Client: A methionine sits in a loop of my target, just ahead of a proline-serine-proline stretch and within reach of a 94-residue minibinder. The target is a glyoxalase family protein from Sphingobacterium.

Its sequence is: MAKVHHYLNFDGQAENAFNFYKSVFGGEFRSFMRYQDMPSPEKIPDEIGNRILHVVLPISKHFVLMGADVHDDYGSAINRGNNSFILLAADSSEEALRLYKGLSEGGEVEMPMEETYWSQLYSSFKDKYGICWMINYDGSKLDRWGQ

The starting binder is: GLQKLKQAVRDWFLKQAEEAAEMAMEDPDFGDFDEDDKKRFVKKAMKIIDKLLAKVKDPKNAHANLVQARKKGLALMTLLLQSYIDGDFDDFPV

The two are predicted to dock like this:
């Protein structure tokens, strides 16, 4: 079976975005490289050299989040649409609420998470860096089978 | 020339692959990742970058194409390293 990971492109915001994701998901960067860390025959302007060439944050044992800043110009045409979401299937209601509160901070909430239904929690939102998330916890099977 | 630039990228990528393997040797998620695993990983990673560099033939766009080769190489190396955790390392296409 194919494995799925995400590669997120930014236009200069990758460092801030990934520090934010690290603050929510925890863990350590597996890789963190800037354009200036590559060999270059010519000196790279600092504003390009400081951009992120490659960053990796494992968010679970079997899933890594990868990212970079685009290289070509400072006003690069990154299209942050509203039609693609990363779905997080939480293992507990506590995890679902924590991820929701962390990732949605400063973003645009489409469907807020309602805390009154502990067995089923759902949210959808765009985070403050323009990435769209869904968070889902379905504990109804546990209630049904763990009687 | 172009061949000289490719060699510089290749030498740099080798260092990145060796550093990634050293990190894996110290990370509990990689279990018993050892020196033999490091050698196998680096060999596979170098095959990846060599294939990407072989596609860079046009000197006119060499700089941009070599940046893209490095980015793709690092992404594929990340997936290669993750494949060890996932149990798919031997089957990873190179």
């Amino acid at each position: 079976m194919a494995k799925v990971h995400h590669y997120l492109n930014f236009d200069g915001q990758a460092e801030n975005a990934f520090n934010f994701y690290k603050s929510v998901f925890g863990g350590e960067f597996r890789s963190f490289m800037r354009y200036q860390d590559m060999p270059s025959p010519e000196k790279i302007p600092d504003e390009i050299g400081n951009r992120i060439l490659h960053v990796v944050l494992p968010i679970s044992k079997h899933f890594v989040l990868m990212g970079a800043d685009v290289h070509d110009d400072y006003g690069s045409a990154i299209n942050r649409g509203n039609n693609s979401f990363i779905l997080l299937a939480a293992d507990s209601s506590e995890e679902a609420l924590r991820l929701y509160k962390g990732l949605s901070e400063g973003g645009e909430v489409e469907m807020p998470m309602e805390e009154t239904y502990w067995s089923q929690l759902y949210s959808s939102f765009k985070d403050k860096y323009g990435i769209c998330w869904m968070i889902n916890y379905d504990g109804s099977k546990l209630d049904r089978w763990g009687q | 020339g172009l061949q000289k630039l490719k060699q510089a990228v290749r030498d740099w990528f080798l260092k990145q692959a060796e550093e990634a393997a050293e990190m894996a040797m110290e990370d509990p998620d990689f279990g018993d990742f050892d020196e033999d695993d490091k050698k196998r990983f680096v060999k596979k990673a170098m095959k990846i970058i060599d294939k990407l560099l072989a596609k860079v033939k046009d000197p006119k766009n060499a700089h941009a194409n070599l940046v893209q080769a490095r980015k793709k190489g690092l992404a594929l190396m990340t997936l290669l390293l993750q494949s060890y955790i996932d149990g798919d390392f031997d089957d990873f296409p190179v």

Consultant: Every structure and outcome here is computed, with nothing measured in a lab. All mutations are in the binder, and each mutant is compared with the parent sequence, meaning the best design so far.

Client: Would you classify K71->Q as affinity-enhancing, affinity-reducing or neutral?

Consultant: Neutral, by prediction. K71, in the binder's third helix, rests against target L53 and hydrogen-bonds to the backbone of target D69. Glutamine keeps the L53 contact and bonds instead to target Y35 and the L53 backbone. One polar arrangement seems to substitute for another, and the parent sequence keeps lysine.

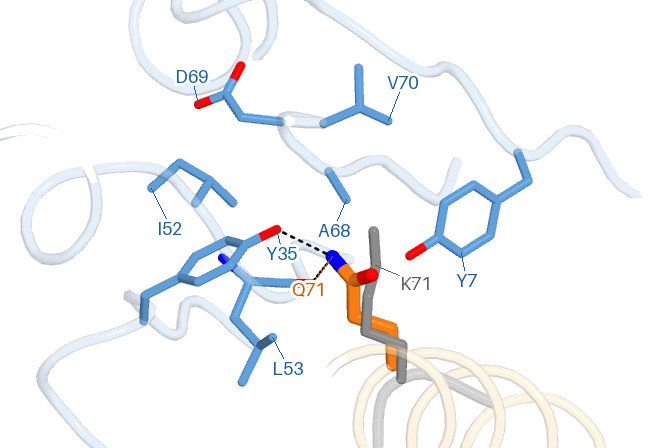
K71->Q near target Y35, L53 and D69, with the old side chain gray, the new one orange and target residues blue. Here and below, any dashes link polar atoms that lie close in one sampled model; some don't hold up in repeat predictions, and the text doesn't count them.

Client: How does H63->W alter the way the binder recognises the target?

Consultant: Predicted recognition improves. H63, in the third helix, has no steady contact with the target, whereas tryptophan lies along the target's M38, P39, S40 and P41. Its broad ring plausibly suits the nonpolar surfaces of methionine and proline. Binder A8 also meets target P39, and binder K71 gains a hydrogen bond to target Y35. The mutation joins the parent sequence.

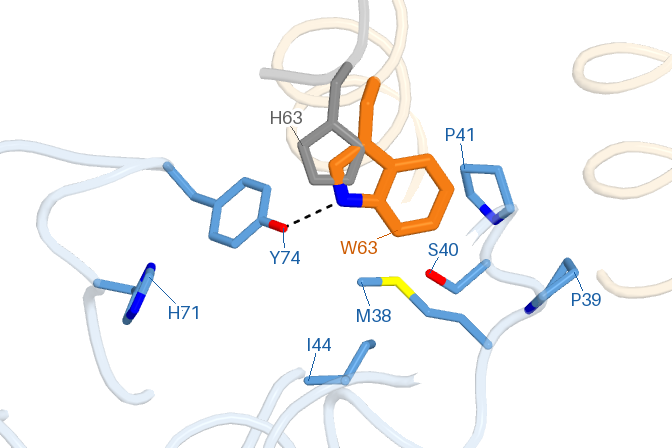
H63->W beside target M38, P39, S40 and P41.

Client: How's binding affected by Q82->S?

Consultant: Negatively, the prediction says. From the third helix, Q82 leans on target H5 and hydrogen-bonds to target R30 and the backbone of target K61. Serine only grazes the target's H5, R30 and V64, and is probably too short to make those bonds. Binder I85 gains contact with target H62, but Q82 stays.

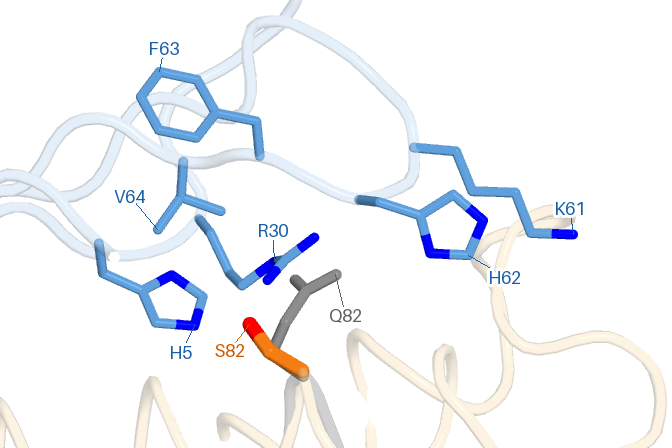
Q82->S among target H5, R30, K61 and V64.

Client: Would you expect R70->M to destabilise the complex?

Consultant: No, the complex is predicted to be greatly stabilised. R70, in the third helix, contacts target M38 and hydrogen-bonds to the backbone of target P39. Methionine gives up that bond and nestles against both residues, while binder A8 loses its hold on P39. I infer that this loop prefers a flexible nonpolar neighbour to a charged one. M70 is carried forward.

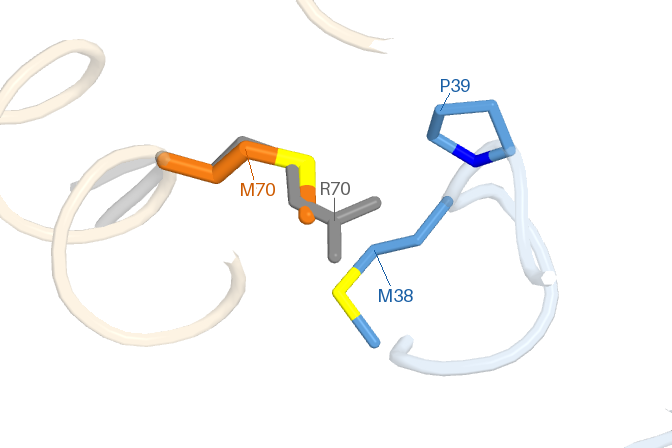
R70->M next to target M38 and P39.

Client: True or false: L74->F weakens the binder.

Consultant: False; its predicted binding barely shifts. L74, in the third helix, touches target M33, L53 and H54, and phenylalanine keeps M33 and H54. The binder's L5, A8 and V9 gain contacts along the target's M38 loop, while binder W63 and M70 lose target P39. These shifts may cancel out. Leucine stays.

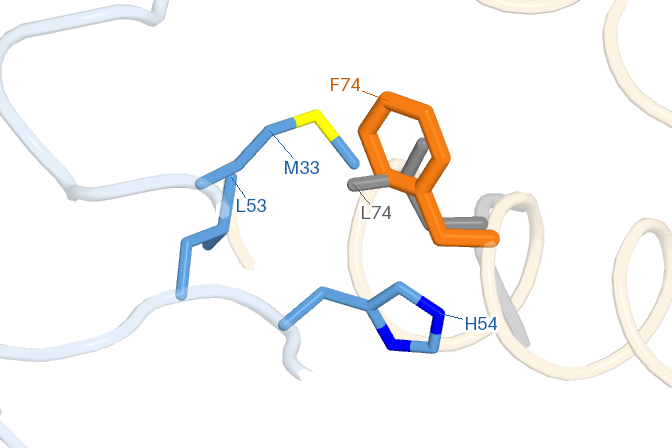
L74->F with target M33, L53 and H54.

Client: Does L74->A help or hurt?

Consultant: Neither, as modelled. Alanine also keeps target M33 and H54 and loses L53, and its backbone adds a hydrogen bond to H54. The loop contacts rearrange just as with phenylalanine. Since a larger and a smaller residue both fare about as well as leucine, size seems to matter little here. The parent sequence is unchanged.

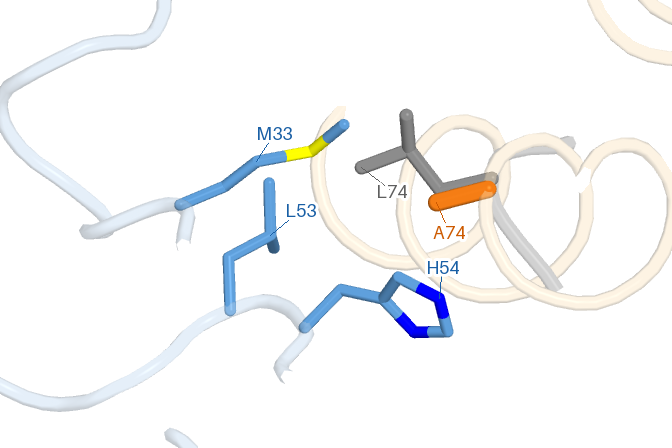
L74->A with target M33, L53 and H54.

Client: Is V9->D affinity-enhancing, affinity-reducing or neutral?

Consultant: It is predicted to be neutral. V9, in the first helix, only brushes target P39, and aspartate does little more with target M38 and P39. Some contacts shift elsewhere, with binder W63 and M70 again losing P39. The position is probably peripheral enough to tolerate a charge, and valine remains.

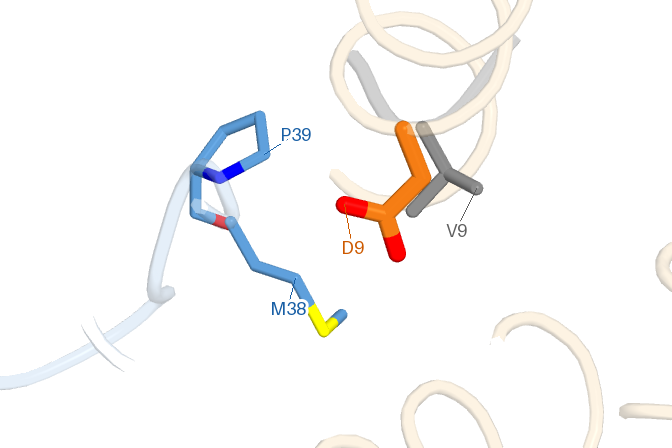
V9->D near target M38 and P39.

Client: What does V67->R do to recognition of the target?

Consultant: Recognition is expected to worsen. V67, in the third helix, sits against target M38. Arginine keeps that contact, reaches target Y35 and H71, and hydrogen-bonds to the histidine. Elsewhere, binder W12 loses target L53, and the backbone of binder L74 bonds to target H54. The contacts don't readily explain the setback, though extra bulk may fit poorly here. The mutant is dropped.

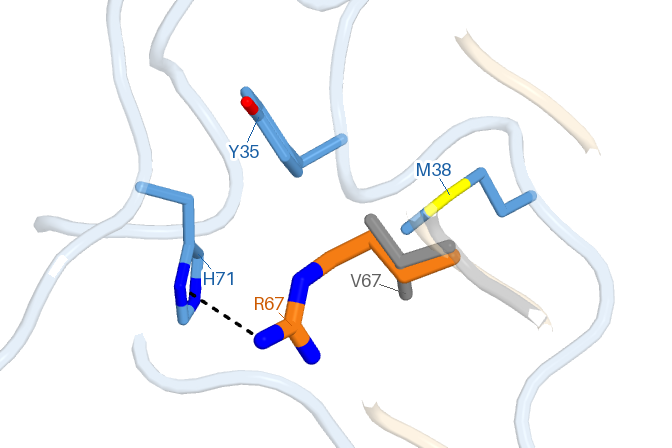
V67->R among target Y35, M38 and H71.

Client: How's binding affected by A75->I + Q82->F?

Consultant: Negatively, in the model. Both lie in the third helix. Isoleucine firms up alanine's faint contact with target Y7. Phenylalanine lies against target R30 and V64 but cannot make glutamine's hydrogen bonds. Other contacts shift too, including the loss of binder K71's bond to target D69. Losing Q82 is a plausible cause, given the serine mutant, but these two mutations aren't separated. Neither is kept.

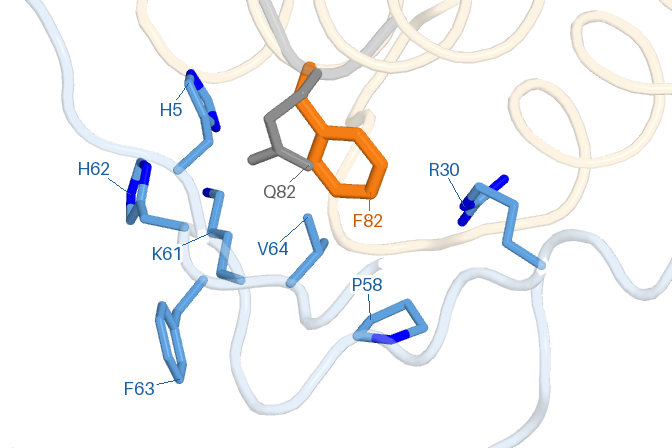
Q82->F among target H5, R30, K61 and V64.

Client: Would you expect F30->E + V67->I to destabilise the complex?

Consultant: Yes, the predicted complex is less stable. In a binder loop, F30 lies against target R30, and glutamate replaces that contact with a salt bridge. Isoleucine keeps valine's contact with target M38 and adds target H71. A salt bridge must repay the cost of shedding water, so it may be worth less than the ring, or position 67 may dislike larger residues. The pair leaves that open, and both are discarded.

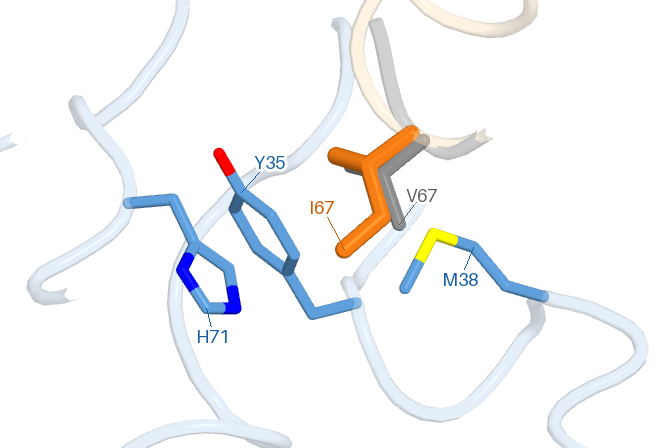
V67->I among target Y35, M38 and H71.

Client: True or false: D88->E makes for a weaker binder.

Consultant: False; computed binding hardly moves. In this binder loop, aspartate and glutamate each form a salt bridge with target K3. The flexible lysine presumably accommodates the extra length. The parent sequence keeps D88.

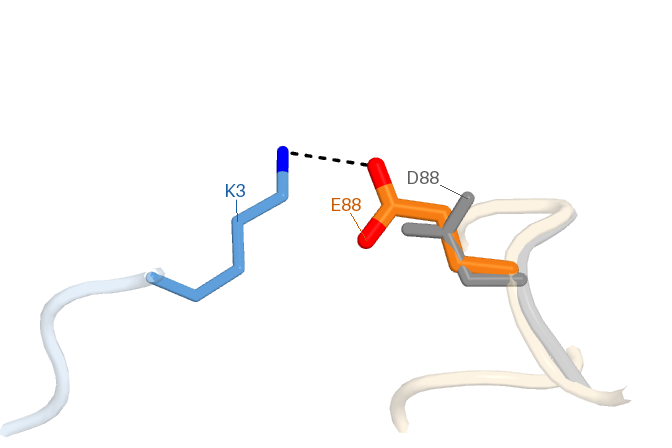
D88->E beside target K3.

Client: Does W63->F + I85->K help or hurt?

Consultant: It hurts predicted binding. Phenylalanine still meets target M38, S40 and P41, but loses P39, as does binder M70. In the third helix, lysine keeps I85's contact with target K61 while bringing a positive charge close to target R30. The smaller ring, the repulsion or both could be responsible. W63 and I85 stay.

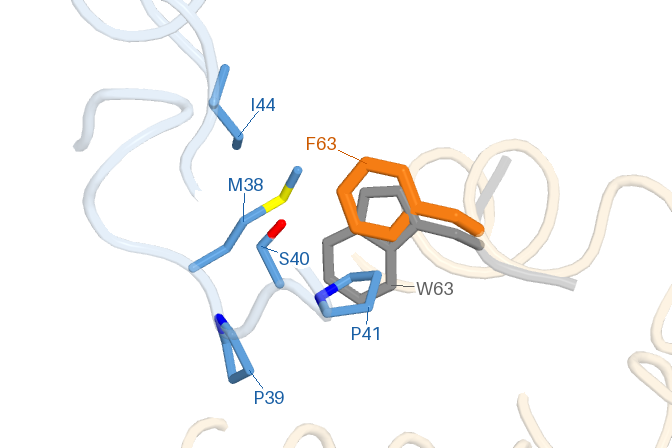
W63->F beside target M38, P39, S40 and P41.

Client: How would you classify the effect of V9->A on affinity?

Consultant: As neutral, on the prediction. Alanine, like valine, only skims target P39. The binder's L5, A8 and W12 gain contacts nearby, while binder M70 loses P39. Together with the aspartate mutant, this suggests that side chain 9 contributes little. The mutation isn't adopted.

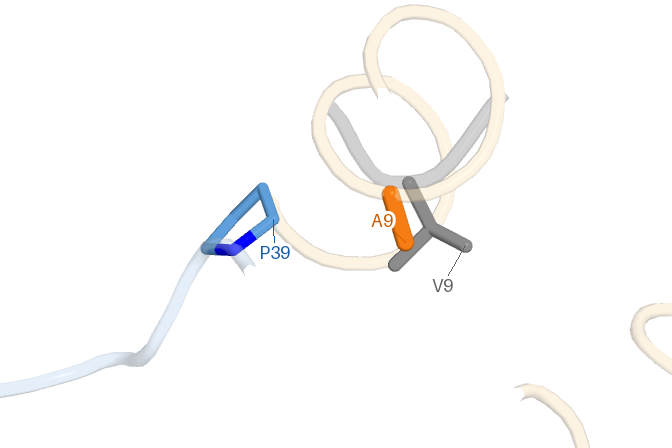
V9->A near target P39.

Client: How does A8->L alter recognition?

Consultant: Modelled recognition is essentially unchanged. At this first-helix position, alanine and leucine both make only glancing contact with target P39, and binder W63 loses its contact with that proline. The added nonpolar bulk apparently finds nothing more to cover, so alanine stays.

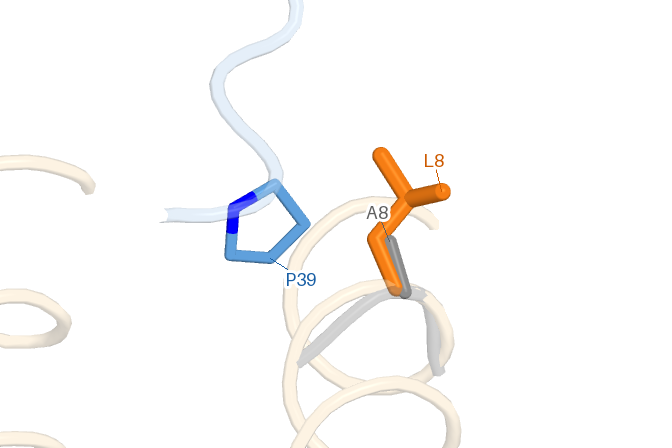
A8->L near target P39.

Client: How's binding affected by Q68->E?

Consultant: It isn't, really, according to the prediction. Q68, in the third helix, scarcely reaches target Y74, and the same goes for the similarly shaped glutamate. The new charge has no evident partner. The parent sequence stands.

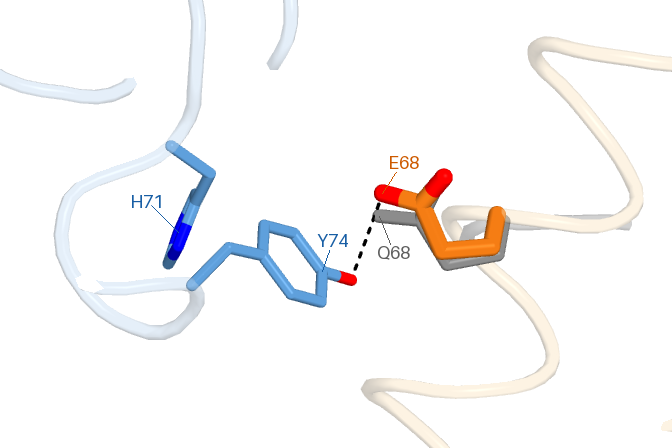
Q68->E near target H71 and Y74.

Client: Would you expect T78->Q + L79->A to destabilise the complex?

Consultant: No, the complex is predicted to be stabilised. In the third helix, T78 hydrogen-bonds to target H54 and touches target V56 and M66. Glutamine loses that bond but spreads across V56, V64 and M66 on the target's strands. Next door, alanine keeps leucine's contact with target H5 and relinquishes M66. The binder's D29, V67 and D88 also settle against target K61, Y35 and K3, respectively. Shrinking one side chain may make room for its longer neighbour, but neither mutation can be credited alone. Both are kept.

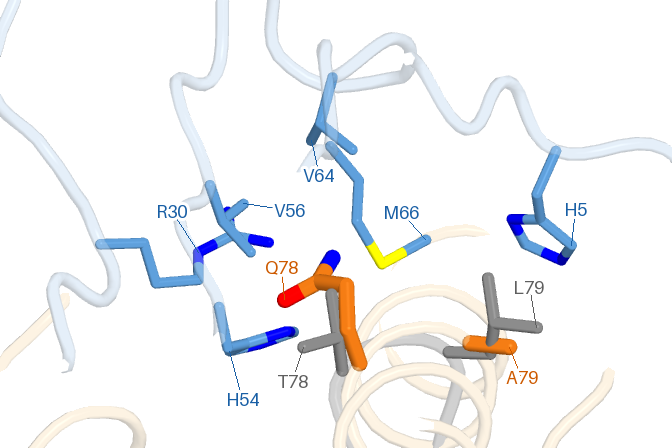
T78->Q + L79->A with target H5, H54, V56, V64 and M66.

Client: Which design comes out best overall?

Consultant: The one carrying H63->W + R70->M + T78->Q + L79->A. Its predicted binding is far better than the starting binder's, and its interface is modelled with confidence.

Its sequence is: GLQKLKQAVRDWFLKQAEEAAEMAMEDPDFGDFDEDDKKRFVKKAMKIIDKLLAKVKDPKNAWANLVQAMKKGLALMQALLQSYIDGDFDDFPV

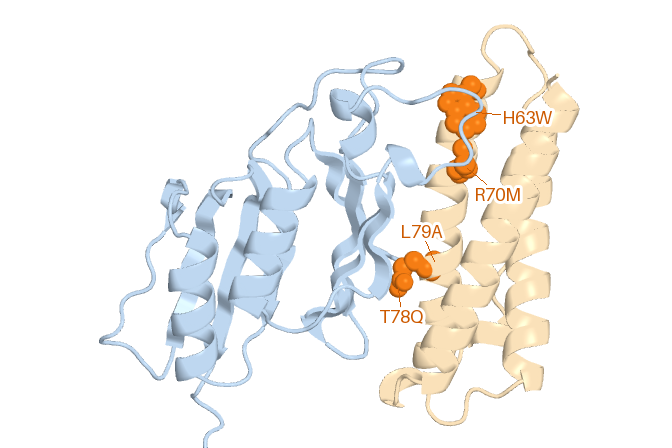
The whole final complex, with the target pale blue, the binder pale orange and the side chains that differ from the start as orange spheres.

Client: So what does this target want from a binder?

Consultant: The predictions favor nonpolar cover for the target loop from M38 to P41, with a broad aromatic ring at binder position 63 and methionine at 70. Over the target's strands, they favor the longer glutamine at binder 78 paired with a small alanine at 79. At binder 82, they favor a polar side chain long enough to bond with target R30 and the K61 backbone. Binder W12 adds contact with target M33, P39 and L53, though no mutant tests it.

There appears to be latitude at binder positions 8, 9, 68 and 74, while lysine or glutamine serves at 71 and either acid at 88. The predictions argue against removing Q82's hydrogen bonds or putting arginine at 67. Less certainly, since these mutations come in pairs, they favor keeping the binder's F30 over glutamate, V67 and A75 over isoleucine, and W63 over phenylalanine, and avoiding a positive charge at binder 85, close to target R30.